Fitting a minibinder to a mixed protein surface

How can a small protein cover greasy side chains while satisfying the charges and backbone groups among them? That was the problem for a 93-residue minibinder facing a pyridoxamine 5'-phosphate oxidase N-terminal domain-containing protein from Eubacteriales. All structures and outcomes here were computed, and none was measured.

The target's sequence was MKEILNSQKTIMISSINGDGFPQISYSPYVMVDNKIYIYISRIADHHSNIQKNGNVSLMVISDESKSQNLFARERVSFKGNAKKLDEISDCIKEKFEEIHGKRMMEVLYGMDFDFFEIDILSGRLVKGFGKAFDLTYENNTWVEKQVVVDKNVPAHNK

The binder began as GPAEEADRRRKLEESARAIEVLKRMKVVLQAQVDAGTLSPESQERAKNAVEDISIMPAVFNYLQGENPGEVSDRDPRFYVEKAAEYEALAAEN

Backbone model:
Amino acid sequence: MKEILNSQKTIMISSINGDGFPQISYSPYVMVDNKIYIYISRIADHHSNIQKNGNVSLMVISDESKSQNLFARERVSFKGNAKKLDEISDCIKEKFEEIHGKRMMEVLYGMDFDFFEIDILSGRLVKGFGKAFDLTYENNTWVEKQVVVDKNVPAHNK
Amino acid sequence: GPAEEADRRRKLEESARAIEVLKRMKVVLQAQVDAGTLSPESQERAKNAVEDISIMPAVFNYLQGENPGEVSDRDPRFYVEKAAEYEALAAEN
């Protein structure tokens, strides 16, 4: 999981719009412990969607151009619940500045953007064909448990 | 309604005008940086301003592309305030 999160600085977001349809978007993000943070404009649809319904599906996926098999692109997906933050810790702000650039963040801080905190409820990592792992946050660390295909056990989180 | 639409248009026009000022100030401030005659503090301020101006029109264009005709309450004021700030910086140098 760590390699893909270090190589990909944006996260794909599926949110629920006012009509009940999924809407796809993306954002630069920061991940700390079992939480994901995004900083998004108040005029954007995903800001409104998430405020009305915090349930989201998320994906960090490897570059298509760098994938040797497009049917098995390395990716991590999460089920999460998002909430708008009124205040953000200095630690999270510093991580945004480190990863996404201090000048970029300084400009955005002057604009109508809000931080959202996303609690990760479940996750799955795919590293290739037959290489799927369920993700759980246990004892302050992420645990990767390989999914074993069994005739009597359905696939988790699909 | 018509009043809300007129206010939105006014804010977008205000933002666009401020962005054009910022683009002109980028040219002026970059020339001052390139001349190499500024104090170390003024040089850093001018370089940061040039970088910020490169970012601001890109963010504006991105937001308009994703949300045509939408504008927030604060974004137009931010552009106007930054345009005035960087005009003053250029004049001081």
């Amino acid at each position: 999981m760590k390699e893909i999160l270090n190589s990909q600085k944006t996260i794909m977001i599926s949110s629920i719009n006012g009509d009940g349809f999924p809407q796809i978007s993306y954002s630069p993000y920061v991940m700390v412990d079992n939480k994901i943070y995004i900083y998004i404009s108040r005029i954007a649809d995903h800001h409104s969607n998430i405020q009305k319904n915090g349930n989201v599906s998320l994906m960090v996926i490897s570059d298509e151009s760098k994938s040797q098999n497009l049917f098995a692109r390395e990716r991590v997906s999460f089920k999460g619940n998002a909430k708008k933050l009124d205040e953000i810790s200095d630690c999270i702000k510093e991580k945004f500045e480190e990863i996404h650039g201090k000048r970029m963040m300084e400009v955005l801080y002057g604009m109508d953007f809000d931080f959202f905190e996303i609690d990760i409820l479940s996750g799955r990592l795919v590293k290739g064909f037959g290489k799927a792992f369920d993700l759980t946050y246990e004892n302050n660390t992420w645990v990767e448990k390989q999914v074993v295909v069994d005739k009597n056990v359905p696939a988790h989180n699909k | 309604g018509p009043a809300e639409e007129a206010d939105r248009r006014r804010k977008l026009e205000e933002s666009a005008r401020a962005i054009e000022v910022l683009k002109r100030m980028k040219v002026v401030l970059q020339a001052q940086v390139d001349a190499g005659t500024l104090s170390p503090e003024s040089q850093e301020r001018a370089k940061n301003a040039v970088e910020d101006i490169s970012i601001m029109p890109a963010v504006f264009n991105y937001l308009q592309g994703e949300n045509p005709g939408e504008v927030s309450d604060r974004d137009p004021r931010f552009y106007v305030e930054k345009a005035a700030e960087y005009e003053a910086l250029a004049a001081e140098n």

The binder's second helix lay along target R103, V107 and M111, and its third met target G110, M111 and D112. Each variant changed binder residues in the working design, the best so far, and was compared with it.

The first variant was V21K+D75N. V21 had no stable partner, while D75 touched target M111 and hydrogen-bonded to the D112 backbone, close to that residue's like charge. Introducing the pair lowered predicted binding. N75 added a hydrogen bond to target D112, but binder R74 lost its backbone bond there, leaving the cause unclear.

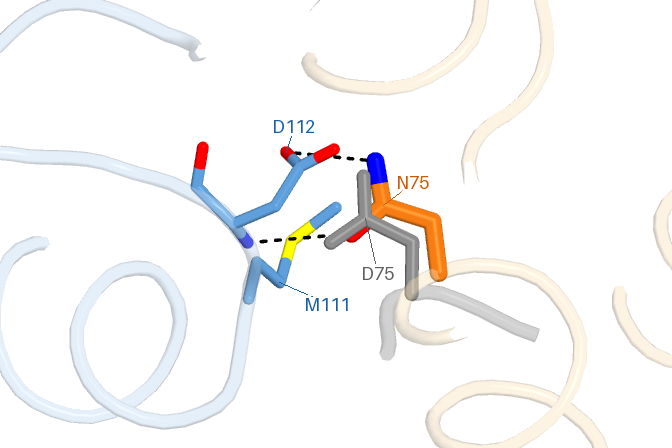
D75N is shown by target M111 and D112, with the old side chain gray, the new orange and the target's residues blue. Throughout, dashed lines are the polar contacts of just the one model drawn; only those that persist from model to model count as bonds in the text.

In E51Y+R74Q+F78Y, E51 had touched target R103, R74 had bonded to G110 and D112, and F78 had covered V107, G110 and M111. Together these changes were a large setback for predicted binding. Both tyrosines kept the old contacts, but Q74 lost the bond to target D112, and binder I55 left target R103. Removing a positive charge beside an aspartate may have contributed.

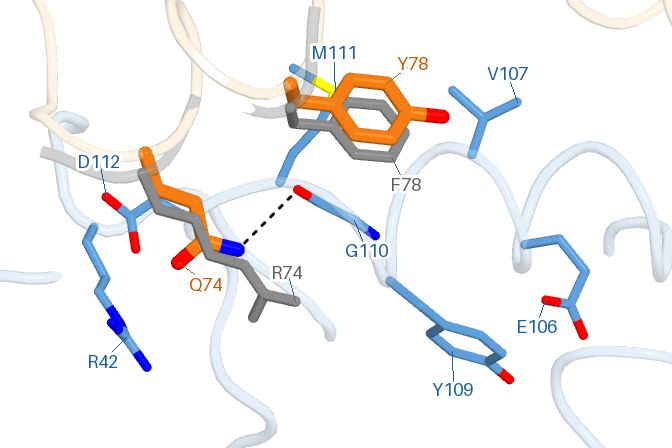
R74Q+F78Y is shown by target V107, G110, M111 and D112.

R24E+P57V+D75N altered the acid beside target D112 again, plus two helical positions without lasting contacts. With these in place, modelled binding rose, and this became the working design. N75 hydrogen-bonded to both backbone and side chain of target D112, binder V59 reached target F113, and binder N67 bonded to the target's I43 backbone. Relieving repulsion plausibly helped, but D75N had also appeared in a loss, so its companions mattered.

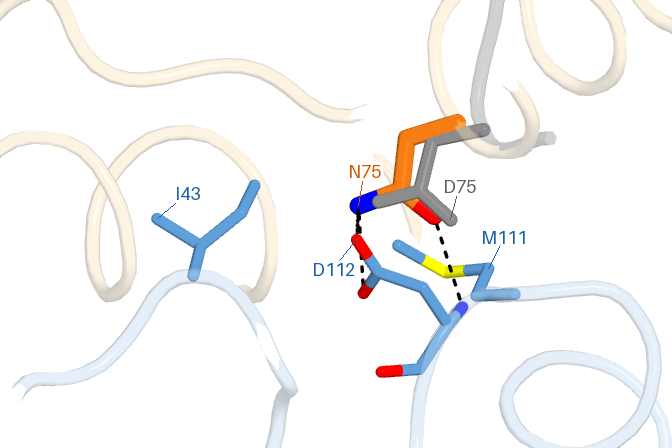
D75N is shown by target I43, M111 and D112.

In P2E+S39D+R74K, only R74 had engaged the target, by now hydrogen-bonding to the backbone of Y109, G110 and M111. The prediction marked this set as affinity-reducing. Of those bonds, K74 kept only the one to M111, suggesting that arginine's broad, hydrogen-donating tip offered more than charge.

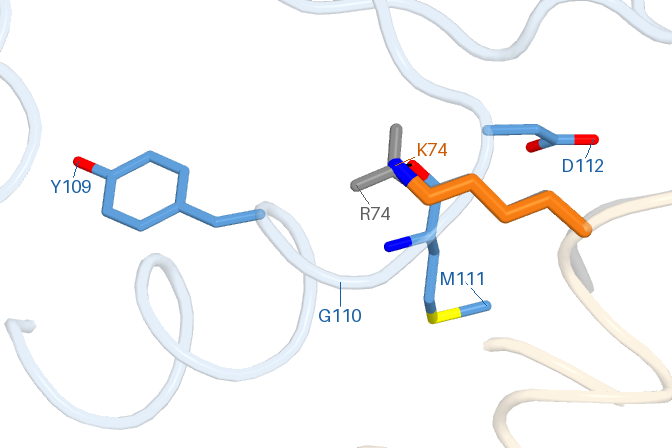
R74K is shown by target Y109 through D112.

E51R+I55V+R74Y replaced that arginine and two second-helix residues touching target R103, with I55 also meeting M104 and V107. The computed result was a large decrease in binding. The binder could not be placed reliably, so no contacts could explain it.

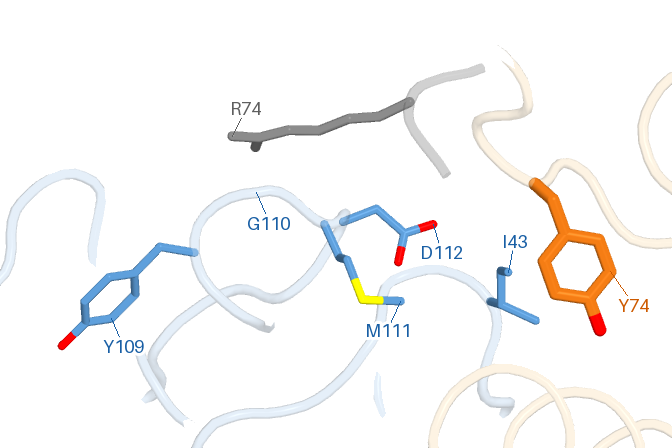
R74Y, laid onto the earlier design's pose, is shown by target Y109 through D112.

In N67I+N75M, loop residue N67 had hydrogen-bonded to target I43 and D45, and N75 to target D112. This variant was predicted to be far less able to bind. I67 held a backbone bond to D45, but M75 only grazed I43 and D112. Losing the amides' hydrogen bonds was a likely cost.

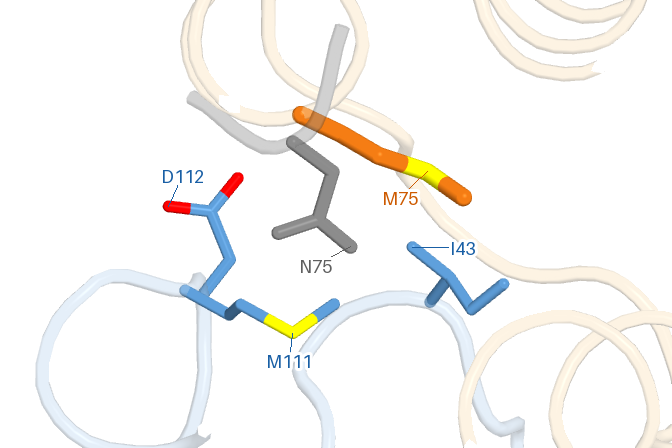
N75M is shown by target I43, M111 and D112.

R45K+N75D changed a second-helix arginine with no regular partner and the asparagine bonded to target D112. Introducing them lowered expected binding. D75 kept the backbone bond but put like charges together again, probably outweighing a new salt bridge from binder R74 to target D112.

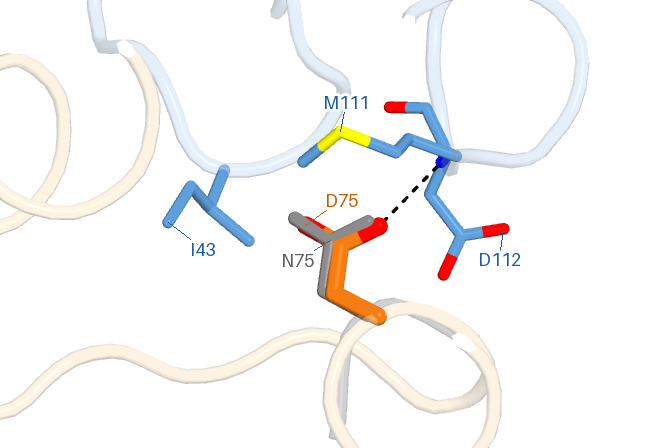
N75D is shown by target I43, M111 and D112.

E70Y+N75I changed a loop residue resting on target I43, along with the same asparagine. The pair was a major setback for modelled binding. Y70 gained a hydrogen bond to target D112, while I75 touched M111 and D112 without bonding, and binder contacts with target R103 and F113 thinned. Nonpolar contact seemed a poor substitute for the amide.

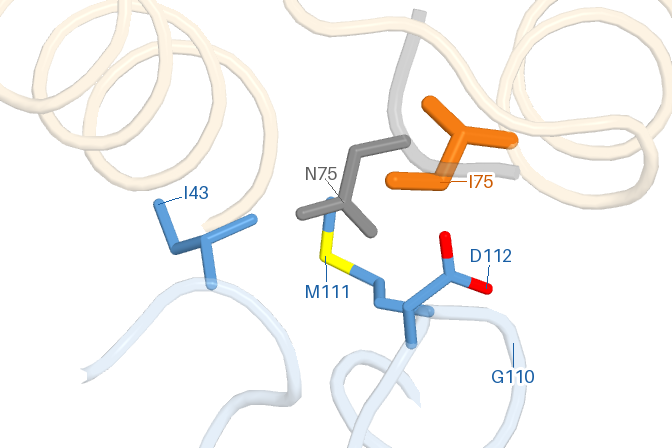
N75I is shown by target I43, G110, M111 and D112.

P2E+P76A replaced prolines in the first and third helices, neither in sustained contact with the target. With both changes in place, predicted binding rose, and they joined the working design. Neither new residue engaged the target, though binder L63 gained contact with target F113 and binder R74 eased away from target G110. The contacts explained little; removing prolines may have steadied the helices.

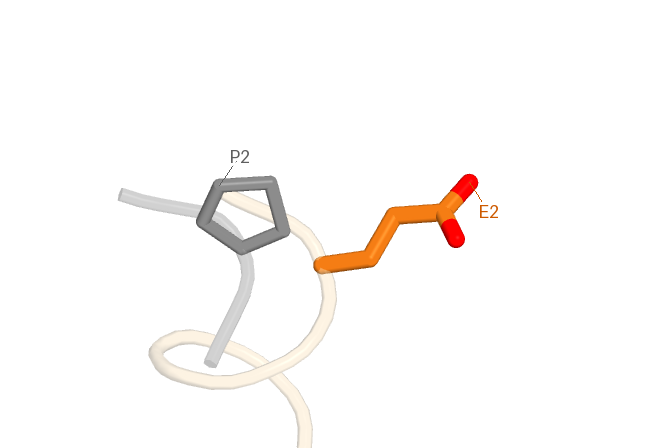
P2E is shown with no target residue near enough to draw.

In Y62Q+R74P, second-helix Y62 had leaned on target Y26 and bonded to its backbone, while R74 held the target backbone from Y109 to M111. The prediction was strongly affinity-reducing. Q62 merely brushed Y26, and P74, unable to donate hydrogen bonds, touched only D112. Either loss could have mattered.

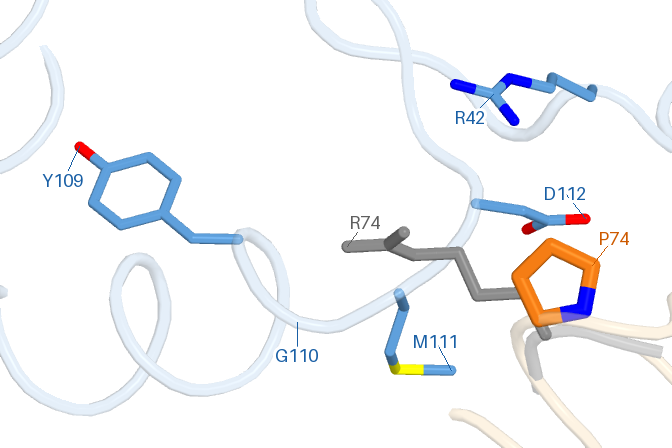
R74P is shown by target R42 and Y109 through D112.

E51T+E66D shortened two second-helix glutamates, one against target R103 and the other just reaching A44. Computed binding showed a decrease. T51 still met R103, D66 had no stable partner, and binder N67 lost its bond to the target's I43 backbone, a possible cause.

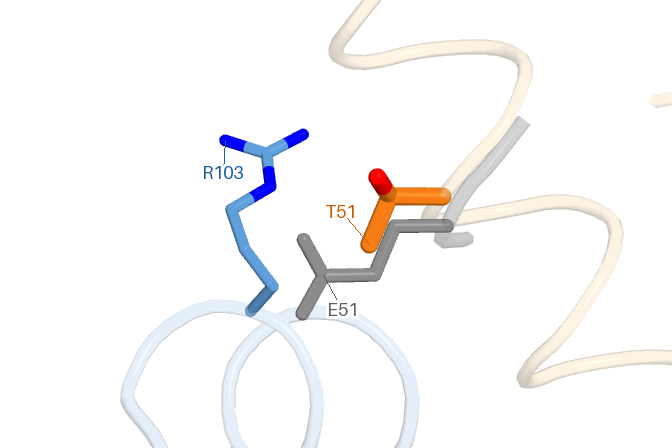
E51T is shown by target R103.

In M56I+N75R, M56 had skimmed target V107 from the second helix, and N75 had sat against target M111 and D112. The variant was expected to be much less able to bind. I56 settled against V107, and R75 gained a salt bridge to D112 and a hydrogen bond to target S41. However, it gave up M111 and the D112 backbone, suggesting that fit counted for more than opposite charge.

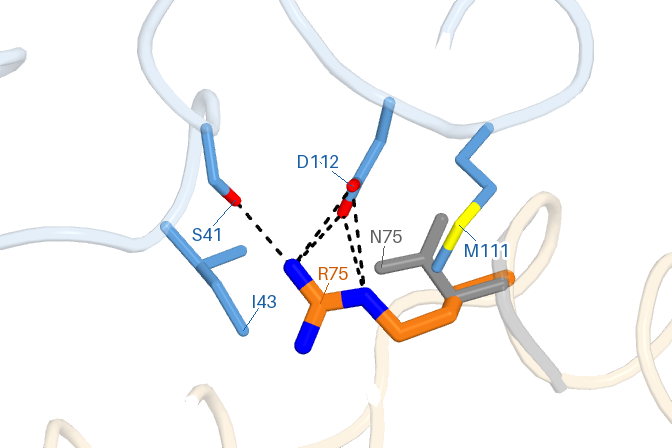
N75R is shown by target S41, I43, M111 and D112.

In L63F+E70F, second-helix L63 had nestled against target I43 and F113, while E70 now only grazed I43. With the phenylalanines in place, modelled binding fell steeply. F63 added target D112, F70 found no lasting partner, and binder V59 lost target L108 and F113. The larger ring at 63 may have displaced its neighbors.

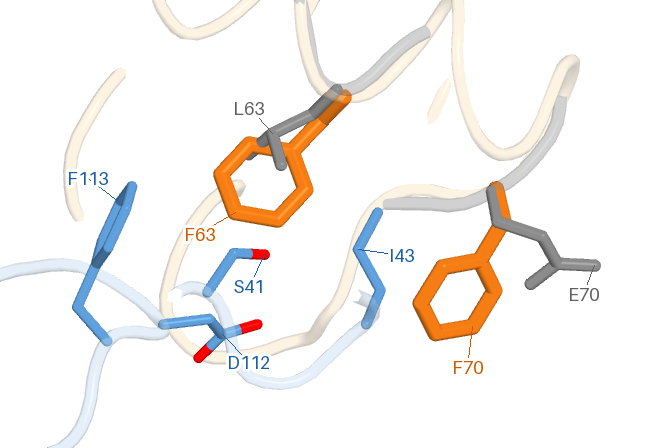
L63F+E70F, with the old binder laid onto the new pose, is shown by target S41, I43, D112 and F113.

D52Y+N75V replaced the second helix's salt bridge to target R103 and the amide bonded to target D112. The pair was computed to be sharply affinity-reducing. Y52 hydrogen-bonded to target E106, and binder E51 took over the salt bridge, but V75 touched only target M111. The gains apparently could not offset losses around target D112, F113 and I43.

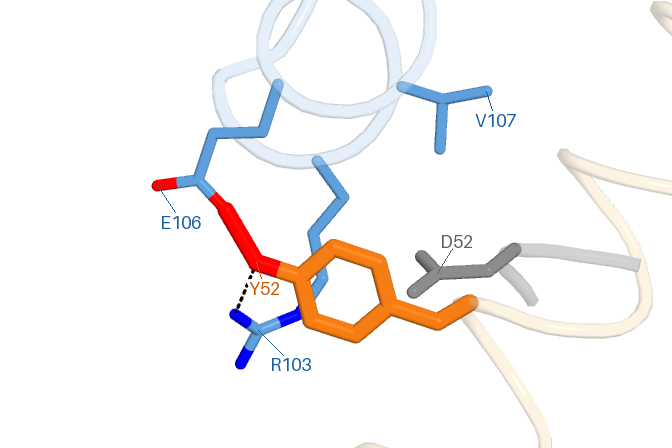
D52Y is shown by target R103, E106 and V107.

In S72H+F78W+Y79F, loop residue S72 had hydrogen-bonded to target D112, and both third-helix rings had touched target M111. The predicted effect was a decrease in binding. H72 met target R42, I43 and D112 without that bond, W78 lost target V107, and F79 kept M111. Extra bulk may have fitted less well.

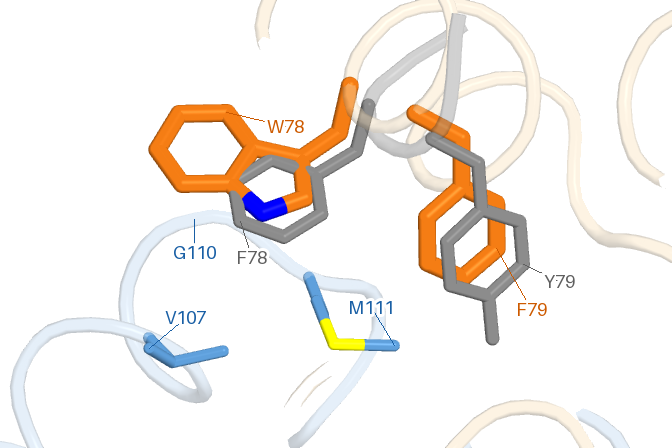
F78W+Y79F is shown by target V107, G110 and M111.

R74F+N75I replaced the neighbors that hydrogen-bonded along target Y109 to D112. This variant was predicted to leave the binder far less able to bind. F74 touched M111 and D112 without bonding, I75 had no persistent contact, and binder S72 let go of D112. Dismantling this polar network was the likely reason.

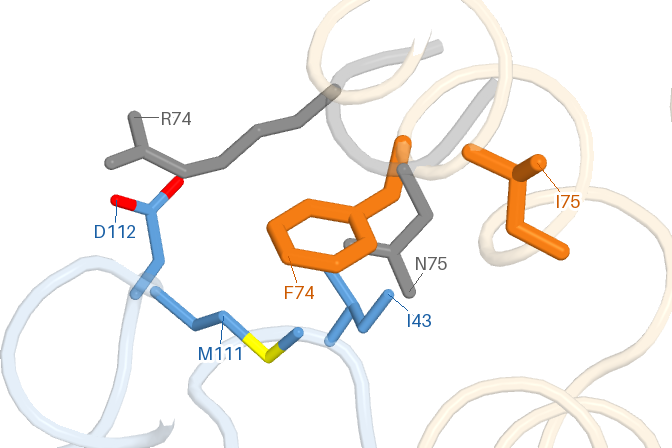
R74F+N75I, with the old binder laid onto the new pose, is shown by target I43, M111 and D112.

In L63W+N67M, L63 had touched target I43 and F113, and N67 had bonded to the I43 backbone. Introducing the pair greatly lowered expected binding. W63 traded F113 for target S41 and A44, M67 touched I43 without bonding, and binder V59 again lost target L108 and F113. As with phenylalanine, crowding seemed plausible.

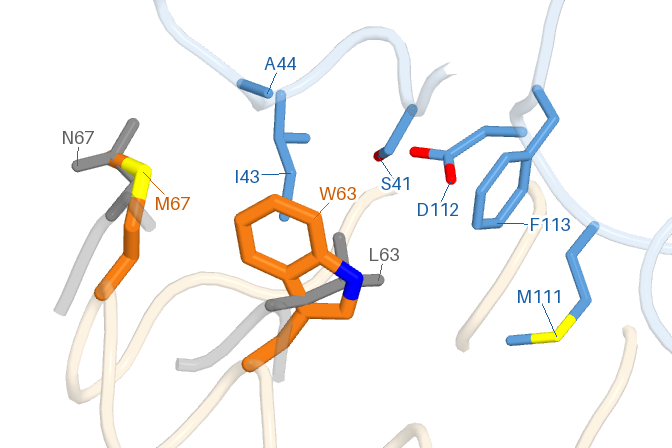
L63W+N67M is shown by target S41, I43, A44 and F113.

D52V+Y62S+R74Y replaced the polar partners of target R103, Y26 and the Y109 to M111 backbone. The set was a severe setback for predicted binding. V52 and Y74 stayed in contact without their old bonds, and S62 lost Y26. A new salt bridge from binder E51 to target R103 apparently could not compensate.

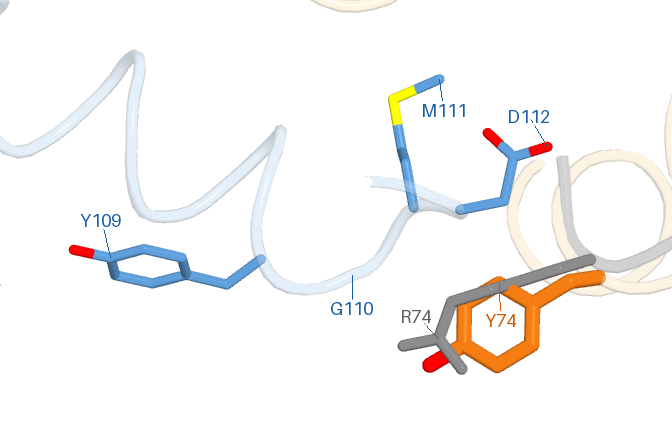
R74Y is shown by target Y109 through D112.

The best design overall was the ninth variant, carrying P2E+R24E+P57V+D75N+P76A. It was predicted to bind far better than the start, with a confidently modelled interface.

Its sequence was GEAEEADRRRKLEESARAIEVLKEMKVVLQAQVDAGTLSPESQERAKNAVEDISIMVAVFNYLQGENPGEVSDRNARFYVEKAAEYEALAAEN

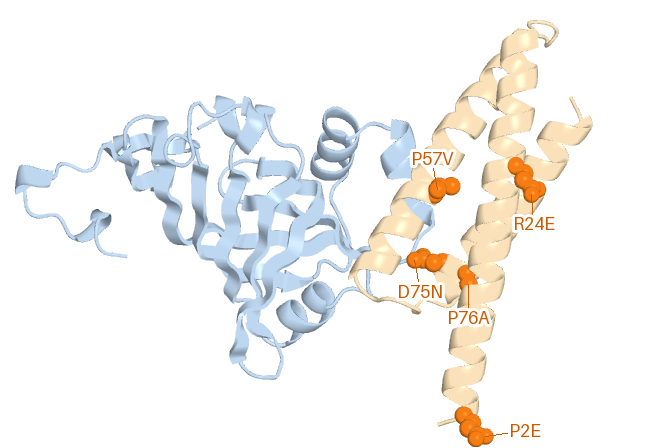
The final complex is shown with the target pale blue, the binder pale orange and side chains differing from the start as orange spheres.

So what did this target want? Changes always came in groups, so each preference remained an inference. The predictions favored a nonpolar core, with binder I55, V59, L63, F78 and Y79 covering target I43, M104, V107, L108, M111 and F113. Around it they favored well-placed polar groups on the binder: arginine at 74 for the target's Y109 to M111 backbone, asparagine at 75 and serine at 72 for D112, aspartate at 52 for R103, tyrosine at 62 for Y26, and asparagine at 67 for the I43 backbone. They also favored replacing the binder's prolines at 2 and 76 together. They disfavored variants with aromatic bulk at 63, an acidic, nonpolar or long basic side chain at 75, or any of the tested substitutes for arginine at 74.